Researcher: A phenylalanine sits on a strand near the start of the target, an XRE family transcriptional regulator from Bifidobacterium pseudolongum. We begin with a 94-residue minibinder that lies against it.

Target: MSETTTVSFRTDREVKEEAKALFESMGMDLSTALNVFLRQSILDNGMPFTIMRERPANIKARRQVDSA

Starting binder: SEEEEEEAERIARLVARLAEVLARFARAFLAYVAYHVAGSPVAVRAYRRAYPNEGENQRELQAVRRQLPGVTYTIDVVDKGDEIEVRVDYTPPQ

A model of the two together, with the target as the first chain:
């Protein structure tokens, strides 16, 4: 005998459609991609990858200054 | 018994917190993928809004999971069109 808890959220349509298109181009539907991601996040106790960090915006500006 | 009912209620609240954290992770993932694929200003802003407190979301996930030892649960995610639904099924303690 099991219980179910559900949380739903609305997404930015453009954001969802772009993500969906990416995974469908690889033969994977969005629900499957999200399931894999969340299960991995549980296993890792957090985001399962480190590429979430944004690169510093000043990298390009510094290169321009240095190359002058 | 009353003790069993109180424990079941506590577990239910913890599972609800887990589902909410997972929904935040799912939202951040969608924004991340769109940001890195499309590179559009809309996706960049959505990503920053969805994941402004990465460390806090991670700590909350850890905190909830530490309080759920011995509870078996499964997670499912469904694209329902205009919404994404995160479902957590679990067996209440006896």
């Amino acid at each position: 005998m099991s219980e179910t808890t559900t949380v739903s959220f609305r997404t930015d349509r453009e954001v969802k459609e772009e993500a969906k298109a990416l995974f469908e181009s690889m033969g994977m539907d969005l629900s499957t991609a999200l399931n894999v991601f969340l299960r991995q996040s549980i296993l890792d106790n957090g985001m399962p990858f480190t590429i979430m960090r944004e690169r510093p915006a000043n990298i390009k500006a510094r290169r321009q200054v240095d190359s002058a | 018994s009353e003790e069993e009912e109180e424990e079941a209620e506590r577990i239910a609240r913890l599972v609800a917190r887990l589902a909410e954290v997972l929904a935040r992770f799912a939202r951040a993932f969608l924004a991340y993928v769109a940001y890195h694929v499309a590179g559009s200003p809309v996706a960049v802003r959505a990503y920053r809004r969805a994941y402004p407190n990465e460390g806090e979301n991670q700590r909350e996930l850890q905190a909830v999971r530490r309080q759920l030892p011995g509870v078996t649960y499964t997670i499912d995610v469904v694209d329902k069109g205009d919404e994404i639904e995160v479902r957590v099924d679990y067996t209440p303690p006896q």

Modeller: That is target F9. The binder's second strand pairs with the strand carrying it, while the binder's first helix rests against the target's helices. Every structure and binding effect here is computed, not measured.

Researcher: Binder F29 contacts target F23, L34, F37 and F49, while R87 only grazes the target strand. Could F29I/R87Y give the binder a tighter hold?

Modeller: No, the predicted hold stays similar, so the starting design remains the current lead. I29 loses target F23 but gains M47, and Y87 rests on target T6. Isoleucine may preserve enough hydrophobic packing, though the two mutations could offset each other.

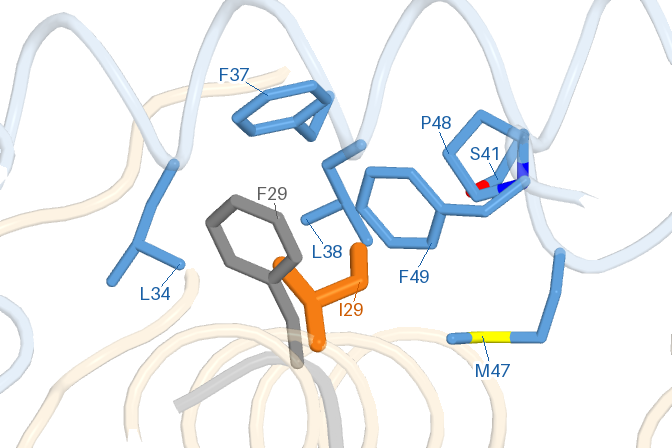
F29I near target L34, F37, M47 and F49, with the old side chain gray, the new one orange and target residues blue. These views use one predicted model apiece and draw its polar contacts as dashes; the description keeps to bonds found in a majority of the models.

Researcher: Binder A19, in the first helix, touches target V7. Is A19Y an improvement?

Modeller: No, a large predicted regression. The tyrosine touches target T5 and V7 and hydrogen-bonds to the T5 backbone, but nearby packing shifts. The ring is probably too bulky for this spot beside the paired strands.

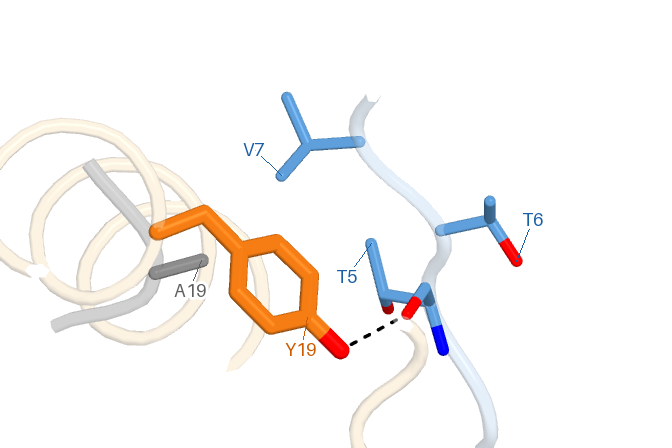
A19Y beside target T5, T6 and V7.

Researcher: Binder F25 lies against target F37, S41, G46 and M47, and Q62 against target N45. How does F25Y/Q62L fare against the current lead?

Modeller: About equally, by prediction. Both new side chains keep the same partners, and the added hydroxyl finds no hydrogen bond on the target, so there seems little to gain.

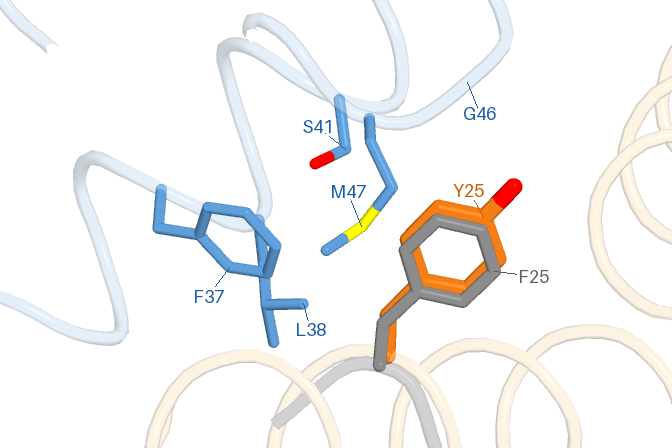
F25Y among target F37, S41, G46 and M47.

Researcher: Binder L22 contacts target L38 and I42, and E54, in the second helix, brushes target M47. Could L22M/E54Q tighten the hold?

Modeller: Yes, a tighter hold is predicted, and this becomes the current lead. M22 keeps the leucine's partners, Q54 settles against target I51, and binder R27 gains a hydrogen bond to the target R10 backbone. Flexible methionine may fit better, or neutral glutamine may suit its hydrophobic neighbor, but neither mutation is isolated.

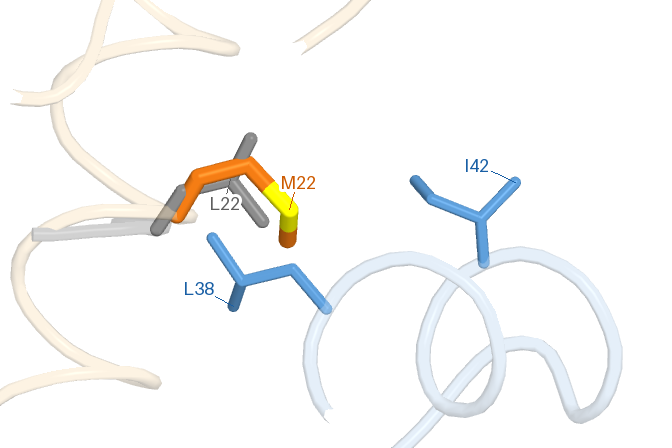
L22M against target L38 and I42.

Researcher: Binder F29 still meets target F23, L34, F37 and F49. Does F29V improve binding?

Modeller: No, it is a predicted regression. Valine touches target L34, F37 and M47 but reaches neither F23 nor F49. Isoleucine did retain F49, so valine is probably too short to fill this pocket.

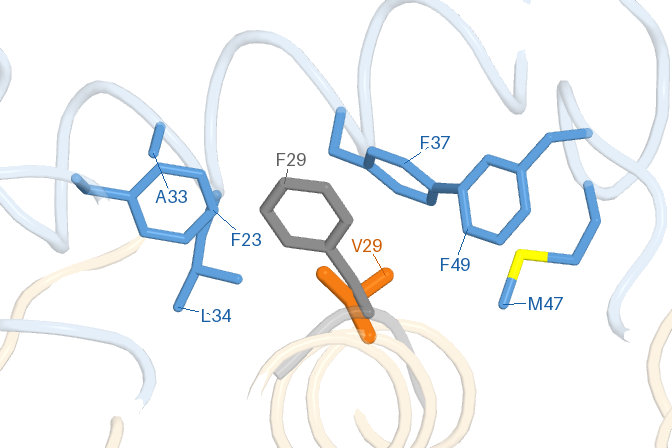
F29V among target F23, L34, F37, M47 and F49.

Researcher: Binder S40, in a loop, hydrogen-bonds to target E14 and E18, and R87 now rests on target T4. How does S40R/R87N compare?

Modeller: It is expected to fare about equally. R40 forms a salt bridge with target E18, and N87 hydrogen-bonds to target T6. These replace existing contacts, so the exchange may simply be even.

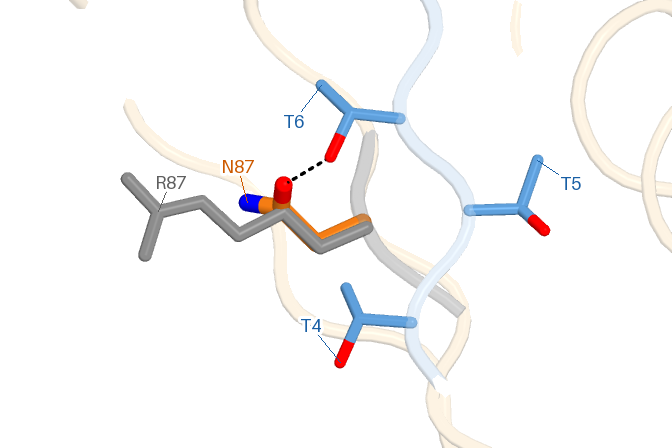
R87N across from target T4, T5 and T6.

Researcher: Binder H36, late in the first helix, touches target P56. Could H36Y strengthen the grip?

Modeller: No, the modelled grip stays similar. Tyrosine keeps that contact, and backbone hydrogen bonds to target R55 appear. At the edge of the site, these may count for little.

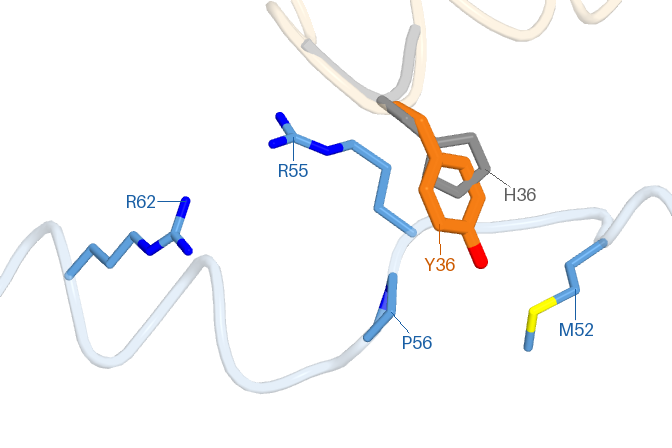
H36Y near target R55 and P56.

Researcher: Binder R65 lies against target I42 and hydrogen-bonds to its backbone and to N45. V88 pairs with target T5 through the backbone. Is R65A/V88E an improvement?

Modeller: No, predicted binding is far worse. A65 gives up those bonds and scarcely reaches target N45, while E88 keeps the pairing. Losing the arginine's anchorage is a plausible cause, but glutamate also favors strands less than valine does, and either could be responsible.

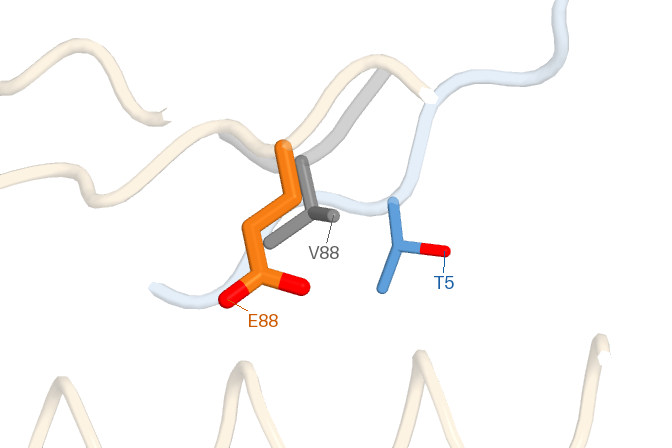
V88E beside target T5.

Researcher: Binder H36 still touches target P56, and G39, in the following loop, has no lasting contact. How does H36Y/G39Y fare?

Modeller: About equally in the predictions. Y36 makes a backbone hydrogen bond to target R55, and Y39 leans on that arginine, while binder S40 loses its bond to target E18. More aromatic surface at this rim seems to bring no net benefit.

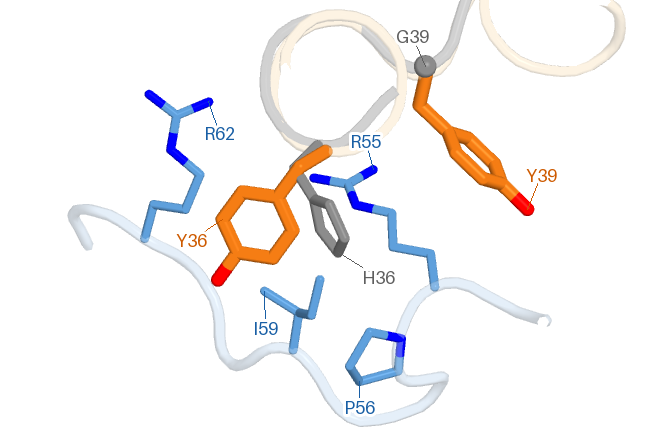
H36Y/G39Y near target R55, P56, I59 and R62.

Researcher: Binder D82, in the loop between the strands, only skims target F9, R10, T11 and K16 in the current lead. Could D82V give a tighter hold?

Modeller: No, the computed hold is much the same. Valine rests on target R10 and forms a backbone hydrogen bond with T11, while the binder's first helix sheds some packing. The charge here appears dispensable.

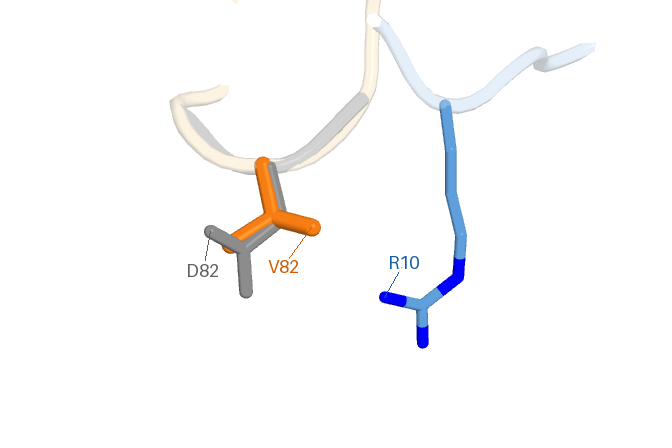
D82V next to target R10.

Researcher: Binder A26, midway along the first helix, touches target F9. Does A26I improve binding?

Modeller: Yes, a large predicted improvement, making it the current lead. Isoleucine keeps target F9 and also reaches L34 and L38. It probably fills a hydrophobic gap that alanine leaves between the target's strand and helix, outweighing some packing lost nearby.

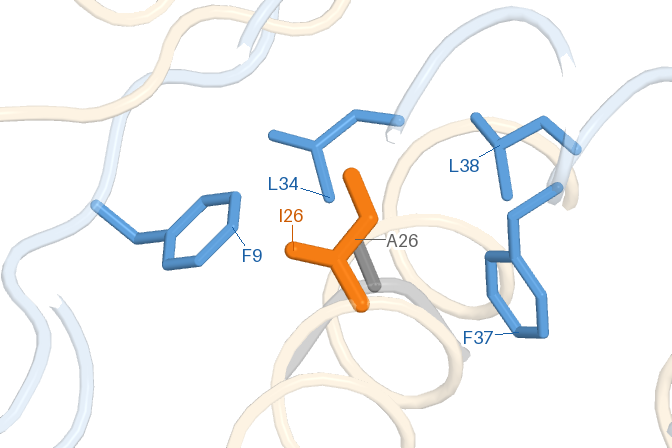
A26I among target F9, L34, F37 and L38.

Researcher: Binder A16, earlier in that helix, hardly reaches target T5. How does A16R compare?

Modeller: It is predicted to fare about equally. Arginine lies against target T5 but makes no salt bridge with the target, and probably stays largely in solvent.

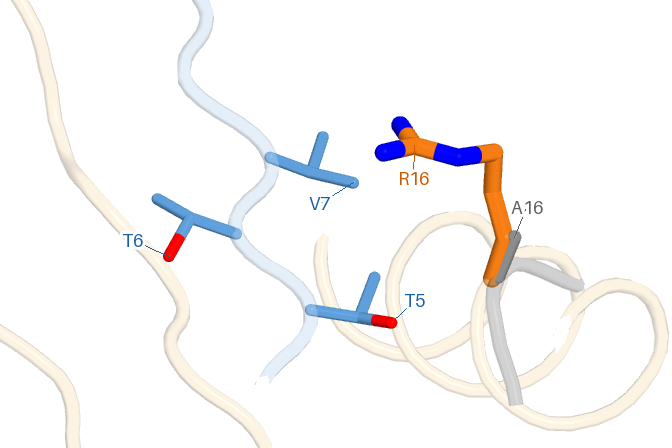
A16R near target T5, T6 and V7.

Researcher: Binder Q58, in the second helix, touches target G46 and hydrogen-bonds to the M47 backbone. Could Q58N tighten the hold?

Modeller: No, the expected hold stays similar. Asparagine keeps both interactions, so a shorter amide seems able to do the same job.

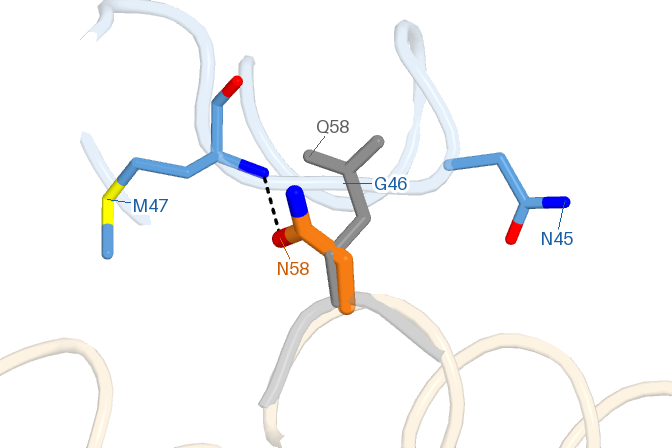
Q58N beside target N45, G46 and M47.

Researcher: Binder A38, ending the first helix, touches target E18, and V86 pairs with the target V7 backbone. Is A38L/V86A an improvement?

Modeller: No, a regression is predicted. L38 adds target L22 and A86 keeps the pairing, but binder A34 and V42 lose contact with target V15 and E14, respectively. Leucine may crowd that helix, or alanine may weaken the binder's strand; the variant cannot separate these.

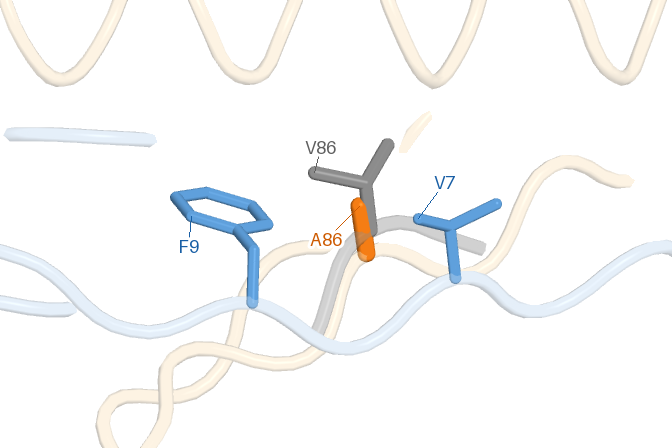
V86A opposite target V7 and F9.

Researcher: Binder I84 pairs with the target F9 backbone, and its side chain meets target F9, K16 and L34. How does I84Q fare?

Modeller: Worse, by prediction. Glutamine keeps the pairing and the F9 contact, and hydrogen-bonds to target T11, but loses target K16 and L34. The new polar bonds apparently cannot repay the lost hydrophobic packing.

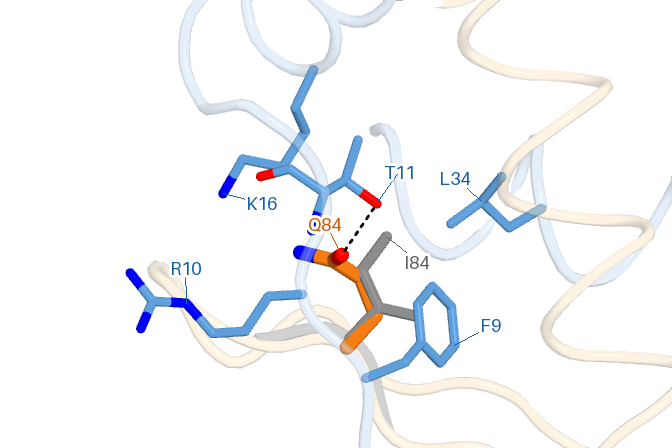
I84Q among target F9, T11, K16 and L34.

Researcher: Binder F29 occupies its pocket of target F23, L34, F37 and F49, and D89 hydrogen-bonds to target T4. Could F29R/D89Q give a firmer hold?

Modeller: No, the modelled hold is looser. R29 retains only target F37, and Q89 shifts its bond to target S2. A charge in this oily pocket is the likelier problem, since valine already suggests that it needs filling, but D89Q may contribute.

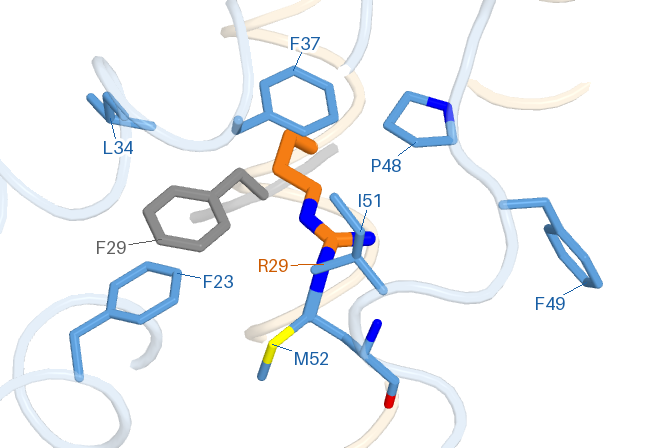
F29R near target F23, L34, F37 and F49.

Researcher: Binder M22 now touches target L38, and L61, in the second helix, touches target N45. Does M22V/L61H improve binding?

Modeller: No, it is a large predicted regression. V22 still meets target L38, H61 contacts target I42 in place of N45, and binder F25 loses target S41 and G46. Valine is shorter and less suited to a helix, and histidine is more polar than leucine, so either might unsettle this region.

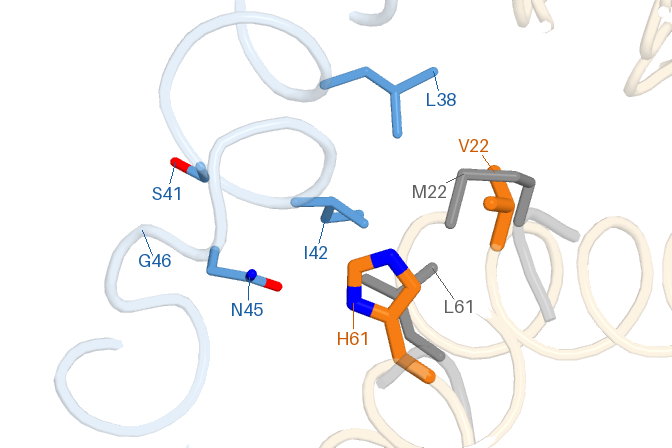
M22V/L61H near target L38, S41, I42, N45 and G46.

Researcher: Neither binder P52, in the second helix, nor P69, in a loop, keeps any contact with the target. How does P52D/P69A fare?

Modeller: It is predicted to fare better and becomes the current lead. Neither new residue holds a target contact, so the interface does not explain the gain. Replacing proline may ease the binder's own fold, but that is conjecture.

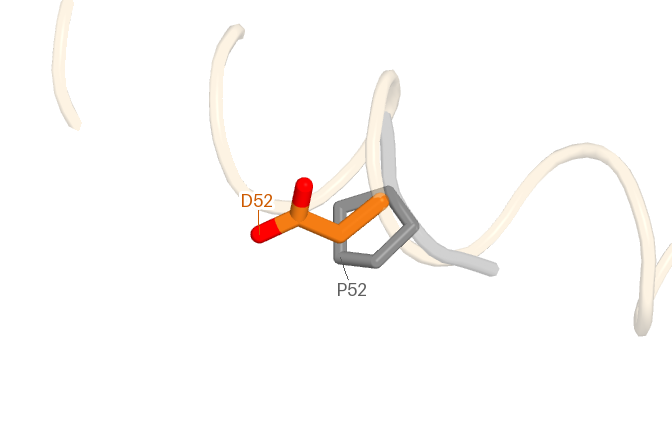
P52D, with no target residue close enough to be drawn.

Researcher: Which design comes out best overall?

Modeller: That one, carrying L22M, A26I, P52D, E54Q and P69A. Its predicted binding is far better than the starting design's, and its interface is modelled with confidence.

Final binder: SEEEEEEAERIARLVARLAEVMARFIRAFLAYVAYHVAGSPVAVRAYRRAYDNQGENQRELQAVRRQLAGVTYTIDVVDKGDEIEVRVDYTPPQ

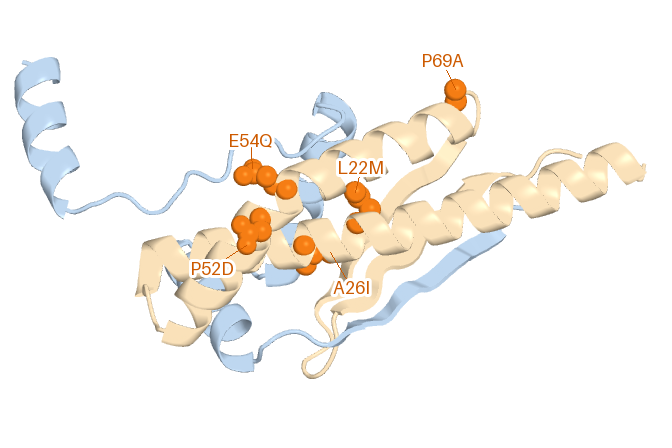
The final complex, with the target pale blue, the binder pale orange and side chains that differ from the start as orange spheres.

Researcher: What does this target want from a binder?

Modeller: The predictions favor a well-filled hydrophobic center beside a paired strand. Binder positions 84, 86, 88 and 90 supply backbone hydrogen bonds along target F9 to E3. The clearest gain is isoleucine at binder 26, spanning target F9, L34 and L38. Binder 29 suits a large hydrophobic side chain that reaches target F49, 84 a hydrophobic one that reaches target L34, and 19 a small one.

With less certainty, because they change only in pairs, the predictions support an aromatic ring at binder 25, methionine at 22 with glutamine at 54, leucine at 61, arginine at 65 and valines at 86 and 88. They disfavor bulk at 19, a short or charged residue at 29 and a polar one at 84. Extra contacts at the rim, from binder 16, 36, 39, 40 or 82, bring no clear predicted gain.